# Editing an antibody Fv against a gammaproteobacterial HPt domain

## The starting design

The starting design was an antibody Fv modelled against an HPt domain-containing protein from Gammaproteobacteria.

Target sequence: MYDIPVDLDLGMLQGLKDLLGEKFVELVKTYNSDSMRRIELMRDALQVSDFDTIKHEAHGLKGSSRNVGANSLAALCGDMEIKGKEQDTANMEQLFSAIEQQFAAISAQLRKLIA

Starting sequences: VH: QVQLQQSGPGLVKPSGTLSLTCAVSGASSKSPYIVSWVRQSPGRGLEWIGGINTKGNTYYSPSLKSRVTMSVDQPKNQFSLHLTSVTAADTAVYYCARRERYKVYWGQGTLVTVSS VL: DIQLTQSPSSLSVSVGDRVTITCRASQAIYYSLAWYQQKPGKAPKLLLYASRNLESGVPSRFSGSGSGTDFTLTISSLQPEDFATYYCQHYFFSSFFGGGTKVEIK

Folding the sequences together gives this model.
Amino acid sequence: MYDIPVDLDLGMLQGLKDLLGEKFVELVKTYNSDSMRRIELMRDALQVSDFDTIKHEAHGLKGSSRNVGANSLAALCGDMEIKGKEQDTANMEQLFSAIEQQFAAISAQLRKLIA
Amino acid sequence: QVQLQQSGPGLVKPSGTLSLTCAVSGASSKSPYIVSWVRQSPGRGLEWIGGINTKGNTYYSPSLKSRVTMSVDQPKNQFSLHLTSVTAADTAVYYCARRERYKVYWGQGTLVTVSS
Amino acid sequence: DIQLTQSPSSLSVSVGDRVTITCRASQAIYYSLAWYQQKPGKAPKLLLYASRNLESGVPSRFSGSGSGTDFTLTISSLQPEDFATYYCQHYFFSSFFGGGTKVEIK
């Protein structure tokens, strides 16, 4: 249901790299660390049924993922934000698992771009 | 050390209201949680009644939703269960339980008997 | 709502036996499945969380496996203190328990 192909816009990332120069490395490192923190907050919120935190952190990760061209992760985060807003628990664990897997894959690709 | 101390009457008349409290001590004020009530009729399995989380959201078992209310007195860290219109079928040992991340802490249990 | 069906409902076993208890969910569970042990007159004790992670202080003879709708609790070599009733639980927003499995001495 949420097993979608990873979609990372390498053209957008190359454009960001050309624009930012040395600051591109900082952008990638900040994105990875902030995204990990948001995912941990969502994981904790799931354990205690906190819809507001789920909505808030999914919204933030959606936006930052779009900014680095991580379109597949942003789409999943958009779905999670809606579930948090509507208090819809159906398939929410499955969706969160997909978000974790997408971030792991995207994070690894981003680290290679700054190596 | 997180401890859950239950209190409340052990005998309730039919058609009355079952009321229990669970006082939580030793918990960090910043730890997200859900406090649940679970009951067990004599010789039977565990039945989840409902829960209340850090944000005050409540979740109730569909079979009990029309009769159950849960609340928290946040300054006292004291959680309450109210179950209305009780019958003999509500006779059970009632537990409160606090779940944080990967830990679950249980109250001592309170036998509540519904009898005239 | 997720319904949990445990099997068997009871077991008569001897010390040293390998014990296997199953829990079947009506829908897939990804993270939030727990196993509890309960002895008469006591509150349930958490054994495993997230289907296979041992709670602190739980002996390594207890293990969990499974994914999706089928989950298993295994006791590799039953000890005298392991005679108890065991429950699975799905603890996601609304929480539901399995019907329990009583493990008793033969």
């Amino acid at each position: 249901m949420y097993d979608i192909p990873v979609d990372l816009d390498l053209g957008m990332l190359q454009g960001l790299k050309d624009l930012l120069g040395e600051k591109f490395v900082e952008l990638v490192k900040t994105y990875n660390s902030d995204s990990m923190r948001r995912i941990e907050l969502m994981r904790d919120a799931l354990q205690v049924s906190d819809f507001d935190t789920i909505k808030h952190e999914a919204h933030g990760l959606k936006g930052s993922s779009r900014n680095v061209g991580a379109n597949s992760l942003a789409a999943l985060c958009g779905d999670m934000e809606i579930k948090g807003k509507e208090q819809d628990t159906a398939n929410m664990e499955q969706l969160f698992s997909a978000i974790e897997q997408q971030f792991a894959a995207i994070s690894a690709q981003l680290r290679k771009l700054i190596a | 050390q997180v401890q859950l101390q239950q209190s409340g009457p052990g005998l309730v008349k039919p058609s009355g209201t079952l009321s229990l409290t669970c006082a939580v001590s030793g918990a960090s004020s910043k730890s997200p949680y859900i406090v649940s009530w679970v009951r067990q009729s004599p010789g039977r399995g565990l039945e989840w009644i409902g829960g209340i989380n850090t944000k005050g959201n409540t979740y109730y078992s569909p079979s009990l939703k029309s009769r159950v209310t849960m609340s928290v007195d946040q300054p006292k860290n004291q959680f309450s269960l109210h179950l209305t219109s009780v019958t003999a079928a509500d006779t059970a040992v009632y537990y409160c339980a606090r779940r944080e991340r990967y830990k679950v802490y249980w109250g001592q249990g309170t036998l509540v008997t519904v009898s005239s | 709502d997720i319904q949990l069906t445990q099997s068997p409902s009871s077991l008569s076993v001897s010390v040293g036996d390998r014990v296997t208890i199953t829990c079947r969910a009506s829908q897939a569970i990804y993270y939030s499945l727990a196993w509890y042990q309960q002895k008469p007159g006591k509150a349930p004790k958490l054994l495993l969380y997230a289907s296979r992670n041992l709670e602190s202080g739980v002996p390594s003879r207890f293990s969990g496996s499974g994914s999706g709708t089928d989950f298993t609790l295994t006791i590799s070599s039953l000890q005298p203190e392991d005679f108890a009733t065991y429950y699975c639980q799905h603890y996601f927003f609304s929480s539901f328990f399995g019907g329990g499995t009583k493990v008793e001495i033969k």

Every statement about binding here came from a computed assessment of a modelled interface, and neither structures nor outcomes were measured. Numbering is sequential along each chain. Binder residues are marked VH or VL, and unmarked residues belong to the target.

VH sat over the end of a target helix and the following loop. VH P32 and VH I34 packed on V48, while VH R101 and VH K55 formed salt bridges with D44 and D50. VL lay against another helix, where VL Y31, VL S32 and VL H90 hydrogen-bonded to E93. VL F92 and VL F93 covered a largely nonpolar patch around L46, F51, T89 and M92.

Each design was compared with the parent sequence, meaning the best one up to that point.

## Design 1: VL Y30N

VL Y30N was predicted to be harmful. The CDR-L1 tyrosine had packed on E93 and Q94. With the smaller, polar asparagine, the complex could not be placed reliably, so the cause remained uncertain.

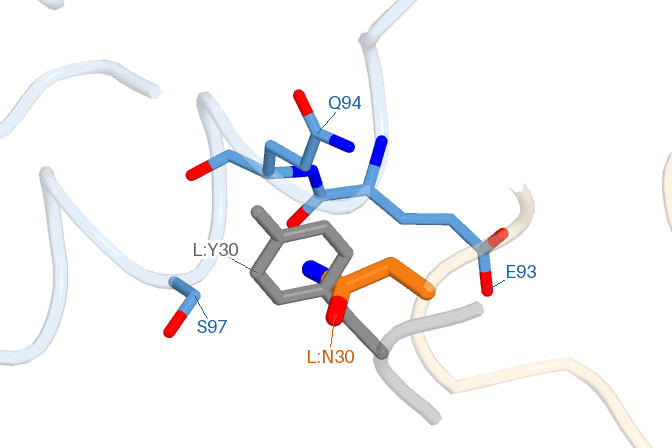
VL Y30N near target E93, Q94 and S97, with the old side chain gray, the new one orange and target residues blue. The close-ups each come from a single predicted structure, whose polar contacts are dashed; the description keeps to bonds found in a majority of the models.

## Design 2: VH Y33Q

VH Y33Q came out far behind in the prediction. This CDR-H1 tyrosine had only grazed V48, and the variant gave no dependable pose. So little contact could hardly explain the loss, though the ring may have supported the loop's shape.

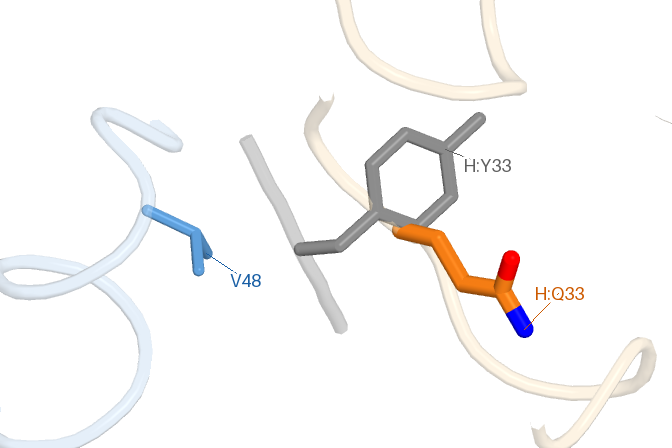
VH Y33Q and target V48, with the variant laid onto the earlier pose.

## Design 3: VH N53S

The prediction put VH N53S behind the parent sequence. In CDR-H2, the asparagine had hydrogen-bonded to the backbone of V48 and S49. Serine may have been too short to do the same, but the modelled pose was too uncertain to tell.

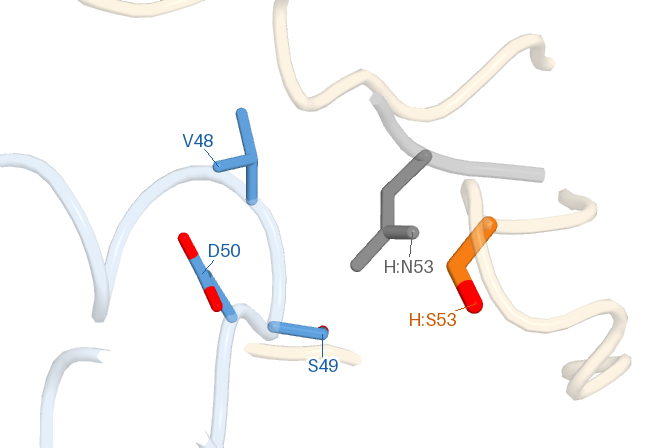
VH N53S beside target V48, S49 and D50.

## Design 4: VL F92H+F93H

VL F92H+F93H was predicted to be very harmful. The CDR-L3 phenylalanines had together covered L46, S49, F51, T89, M92 and E93, and no trustworthy pose emerged without them. Polar imidazoles plausibly suited this patch poorly, although neither edit could be blamed individually.

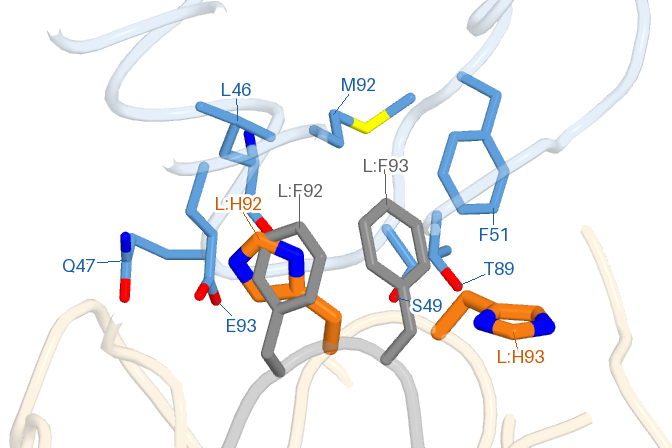
VL F92H+F93H among target L46, Q47, S49, F51, T89, M92 and E93.

## Design 5: VL Y30F+F92L

VL Y30F+F92L came out about level in the prediction. The pose shifted: VL F30 packed on E100 and Q101 instead of E93 and Q94, and VL L92 left the M92 patch for R43 and F96. VH N53 lost its bonds to the target backbone but gained one to S49. The parent sequence was kept.

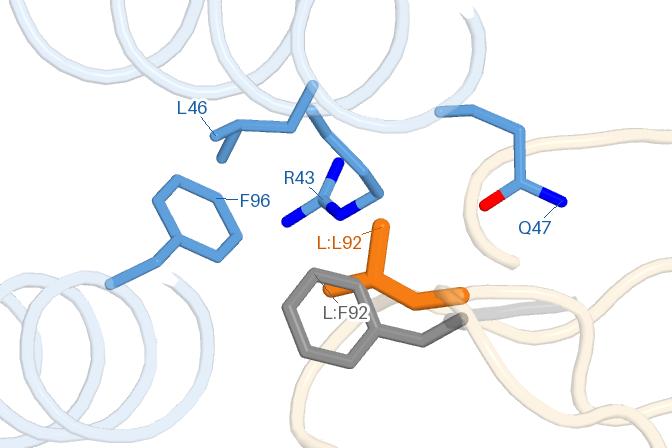
VL F92L with target R43, L46, Q47 and F96, the old binder laid onto the new pose.

## Design 6: VH Y59K + VL S94G

VH Y59K + VL S94G came out ahead in the prediction and became the parent sequence. The CDR-H2 tyrosine had bonded to the S49 backbone and packed on S49 and F51; in a shifted pose, the lysine packed on V48. VL S94 had made no stable contact, whereas glycine formed a backbone-to-backbone hydrogen bond with Q47.

VH I34 gained packing on D44, VH N57 on D50 and VL F93 on L46, while VH N53 lost its bonds to the target backbone and VH R101 its D44 salt bridge. Glycine's flexibility may have let CDR-L3 approach the helix end, but the edits were not tested separately.

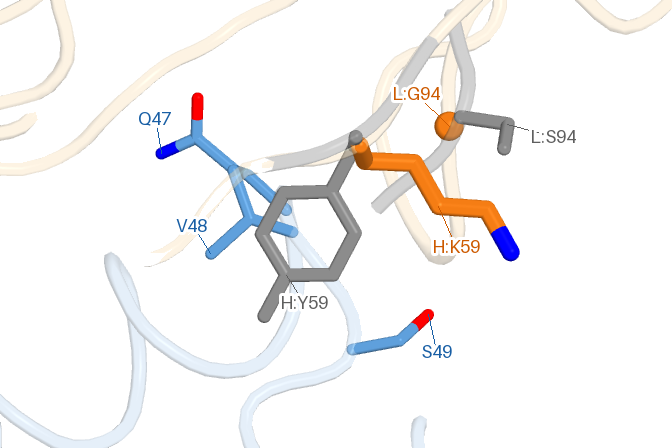
VH Y59K + VL S94G with target Q47, V48 and S49, the old binder laid onto the new pose.

## Design 7: VL Y91D+F93G

VL Y91D+F93G was predicted to be neutral and was not retained. VL Y91 had only brushed Q47, whereas aspartate formed a salt bridge with R43 and a backbone hydrogen bond to Q47. Glycine gave up the phenylalanine's packing on L46, T89 and M92, and the VL G94 bond to Q47 disappeared. Gains and losses may have cancelled.

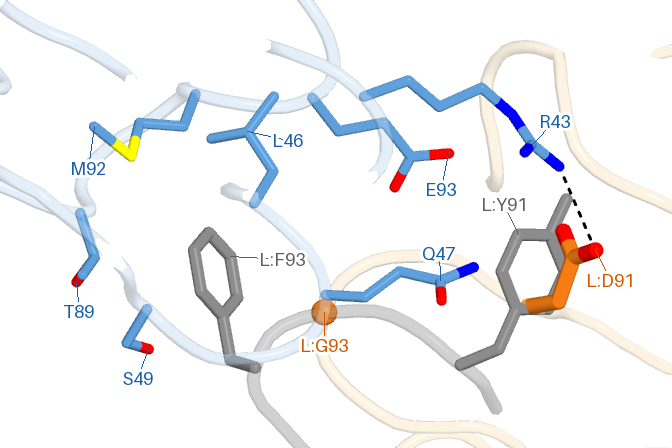
VL Y91D+F93G near target R43, L46, Q47, S49, T89, M92 and E93.

## Design 8: VL Y31W

VL Y31W fell behind in the prediction. Tryptophan kept the tyrosine's packing on S97 and added a backbone hydrogen bond to E93. These contacts did not explain the setback.

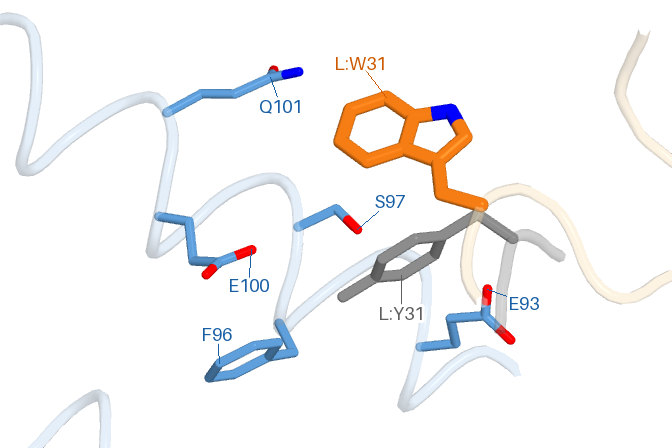
VL Y31W facing target E93, F96, S97, E100 and Q101.

## Design 9: VL Y30A

VL Y30A was predicted to be harmless, though it was not carried forward. Alanine still packed on E93 and Q94, and its backbone bonded to E93. The aromatic ring therefore seemed dispensable in this pose.

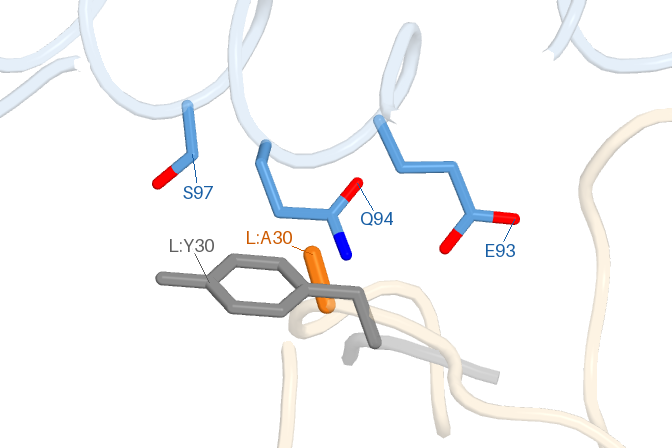
VL Y30A beside target E93, Q94 and S97.

## Design 10: VL Y30R

The prediction placed VL Y30R behind the parent sequence. Arginine packed on E93 and bonded to it through the backbone, but lost the tyrosine's Q94 contact, while VH P32 gained packing on D44. No salt bridge appeared, so the added charge may have gone uncompensated despite the nearby glutamate.

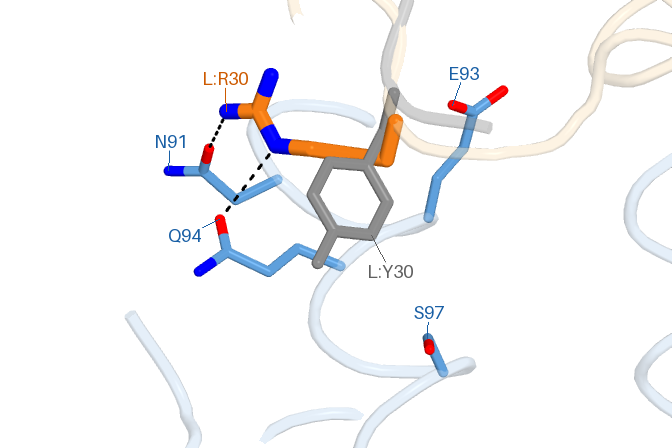
VL Y30R with target N91, E93, Q94 and S97.

## Design 11: VL Y30L+F93W

VL Y30L+F93W came out far behind in the prediction. Leucine kept the packing on Q94 but not on E93. Tryptophan touched L46, T89 and M92 as phenylalanine had, and VL Y91 gained a backbone bond to Q47. The indole may have been too bulky, but the contacts did not account for so large a drop or single out either edit.

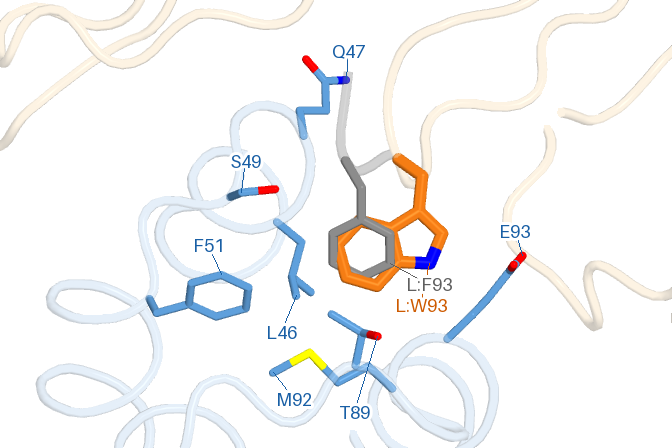
VL F93W among target L46, Q47, S49, F51, T89, M92 and E93.

## Design 12: VH K30S + VL Y30R

VH K30S + VL Y30R was predicted to be harmful. Neither residue at VH position 30, in CDR-H1, made lasting target contact. The arginine again engaged E93 and lost Q94, while VL Y31 gained a bond to Q101 and VH N57 left D50. Since VL Y30R had also trailed alone, it was the likelier cause.

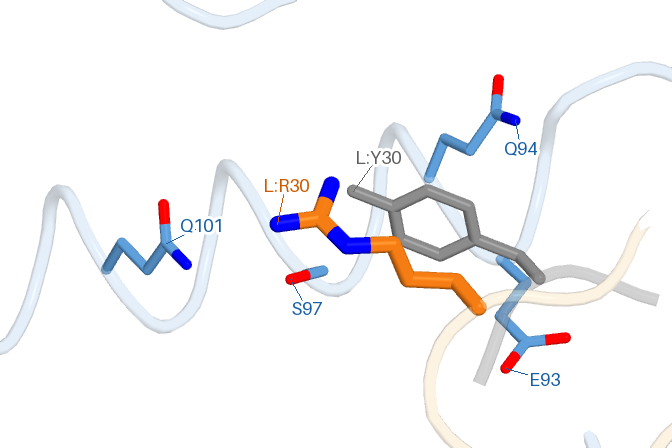
VL Y30R near target E93, Q94, S97 and Q101.

## Design 13: VH I34Y + VL Y30M

In the prediction, VH I34Y + VL Y30M came out behind. The CDR-H1 isoleucine had packed on D44, Q47 and V48, and tyrosine kept only Q47 and V48. Methionine preserved the packing on E93 and Q94. A ring may have fitted poorly against the helix, although the pairing left this unproven.

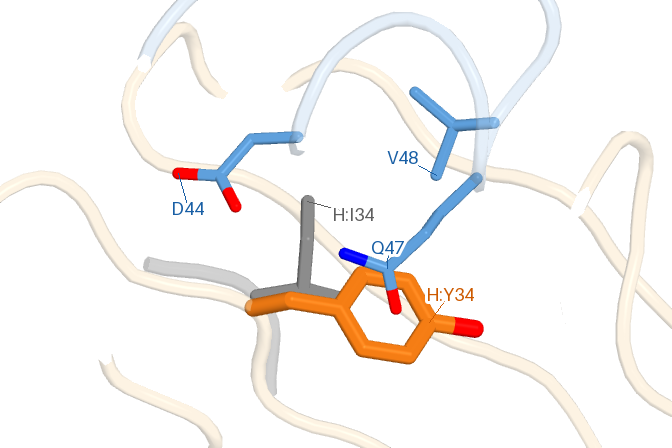
VH I34Y against target D44, Q47 and V48.

## Design 14: VL Y31K+F93M

VL Y31K+F93M made little predicted difference, and the parent sequence stood. Lysine gave up the tyrosine's packing on S97 and only skimmed E93, while VL Y30 took up contact with S97. Methionine held T89 and M92 but lost L46. A flexible nonpolar chain apparently could stand in for the ring in this combination.

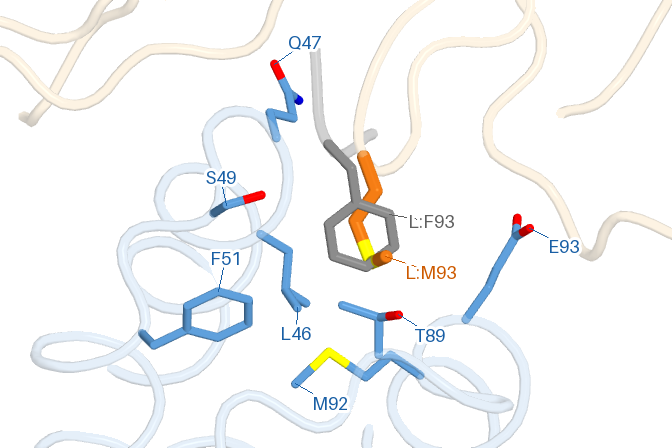
VL F93M with target L46, Q47, S49, F51, T89, M92 and E93.

## Design 15: VL F93L

On its own, VL F93L was predicted to be harmful. Phenylalanine had packed on L46, T89 and M92, whereas leucine made only glancing contact with L46, Q47 and S49. The lost packing probably mattered here, with no new contact like the salt bridge that had accompanied glycine in design 7.

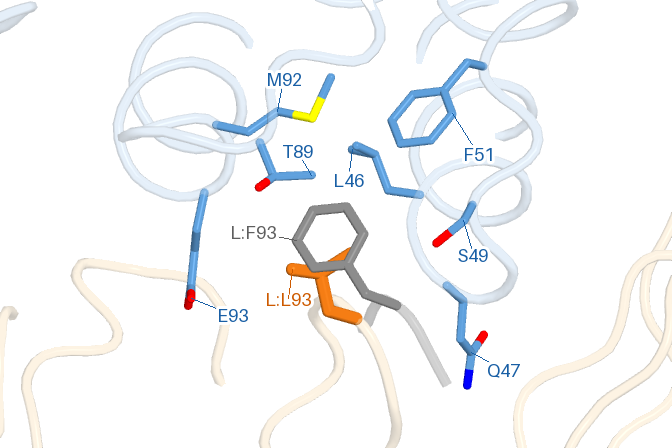
VL F93L beside target L46, Q47, S49, F51, T89, M92 and E93.

## Design 16: VH I34L

VH I34L was predicted to be helpful and entered the parent sequence. Leucine packed on D44, Q47 and V48, just as isoleucine had. Elsewhere, VH K55 gained a salt bridge with D52, VH Y102 packed on M36 and VL Y31 reached Q101. Moving the side-chain branch outward may have seated the Fv better along the helix.

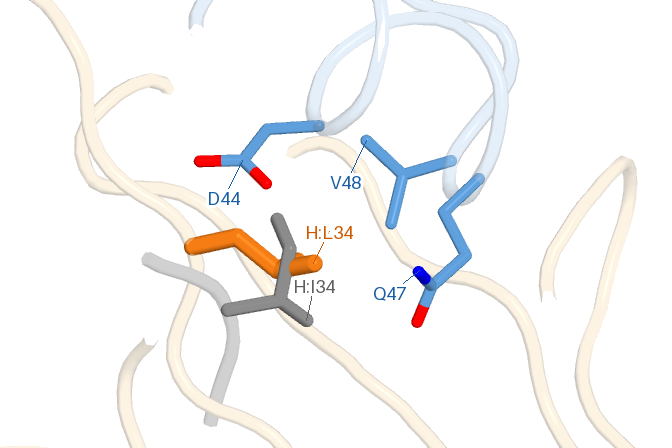
VH I34L against target D44, Q47 and V48.

## Design 17: VH Y102T + VL A50H

VH Y102T + VL A50H finished about even in the prediction and was set aside. The CDR-H3 tyrosine had packed on M36 and made a backbone bond to E40, but threonine made no stable contact. In CDR-L2, histidine packed on and hydrogen-bonded to E100, which alanine had scarcely reached.

VH R101 traded its backbone bond to E40 for packing, VL Y31 lost Q101, and VL S32 lost packing on E93. The histidine's contacts may have offset these losses.

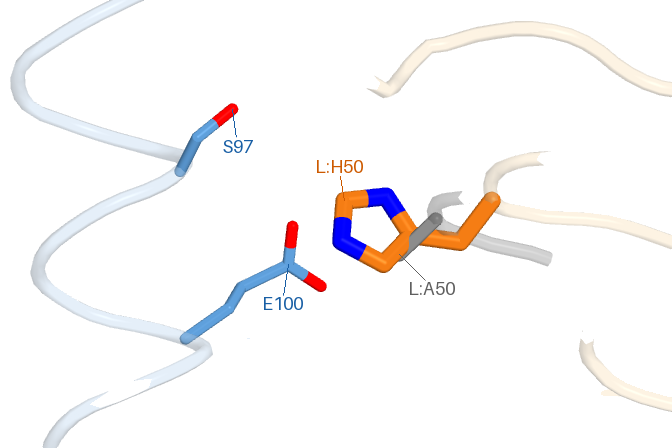
VL A50H near target S97 and E100.

## Design 18: VH N57S + VL F93L

VH N57S + VL F93L came out ahead in the prediction and was carried forward. The CDR-H2 asparagine had packed on V48 and D50; serine left V48 but added a hydrogen bond to D50, a natural partner for a hydroxyl. Leucine kept the backbone bond to L46 and the packing on T89, exchanging packing on L46 and M92 for S49.

VH P32 gained packing on R37, E40 and L41, while VH S31 left L41 and VH K55 left D50. Because VL F93L had trailed alone, the gain may have come from the serine or from leucine fitting differently once VH L34 was present.

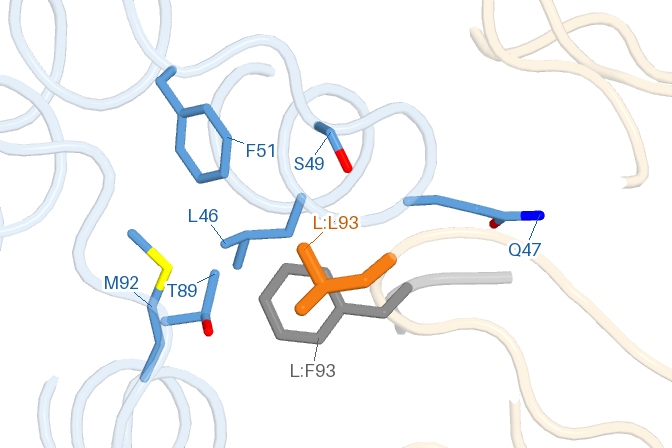
VL F93L among target L46, Q47, S49, F51, T89 and M92.

## The resulting Fv

Design 18 was the best overall, combining VH I34L+N57S+Y59K with VL F93L+S94G. It came out far ahead of the starting design in the prediction, with a confidently modelled interface.

Final sequences: VH: QVQLQQSGPGLVKPSGTLSLTCAVSGASSKSPYLVSWVRQSPGRGLEWIGGINTKGSTKYSPSLKSRVTMSVDQPKNQFSLHLTSVTAADTAVYYCARRERYKVYWGQGTLVTVSS VL: DIQLTQSPSSLSVSVGDRVTITCRASQAIYYSLAWYQQKPGKAPKLLLYASRNLESGVPSRFSGSGSGTDFTLTISSLQPEDFATYYCQHYFLGSFFGGGTKVEIK

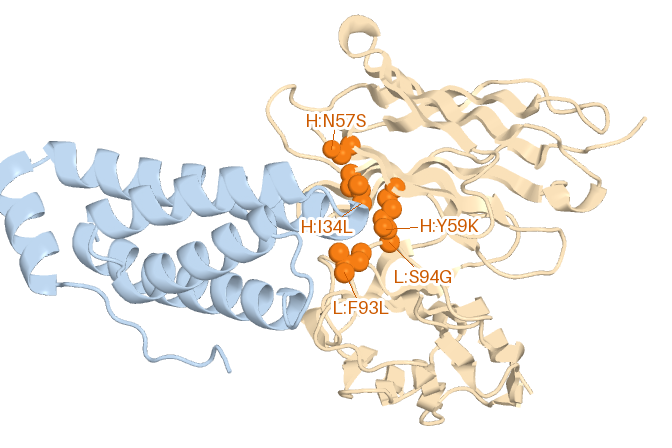
The final complex, with the target pale blue, the binder pale orange and side chains that differ from the start as orange spheres.

## What the predictions favored against this target

Along the helix from R37 to V48, the predictions favored leucine at VH position 34, packed on D44 and Q47. In the final model, VH R99 and VH R101 paired with the acidic D44 and E40, and VH Y102 bonded to R43. The following loop took polar partners, with VH N53 and VH S57 bonding to D50 and VH K59 to S49.

At the helix end, the favored CDR-L3 bonded backbone to backbone, through VL L93 to L46 and VL G94 to Q47. Nonpolar side chains covered the adjoining patch, VL F92 on L46 and M92 and VL L93 on T89, although the best choice at VL position 93 seemed to depend on the other edits. VL Y30, VL Y31 and VL S32 all held E93 through their backbones, and alanine sufficed at VL position 30.

The predictions disfavored arginine or asparagine at VL position 30, tryptophan at VL position 31, VH Y33Q, VH N53S and paired histidines in CDR-L3. Larger rings at VH position 34 and VL position 93 also fared poorly, though only in combination with other edits.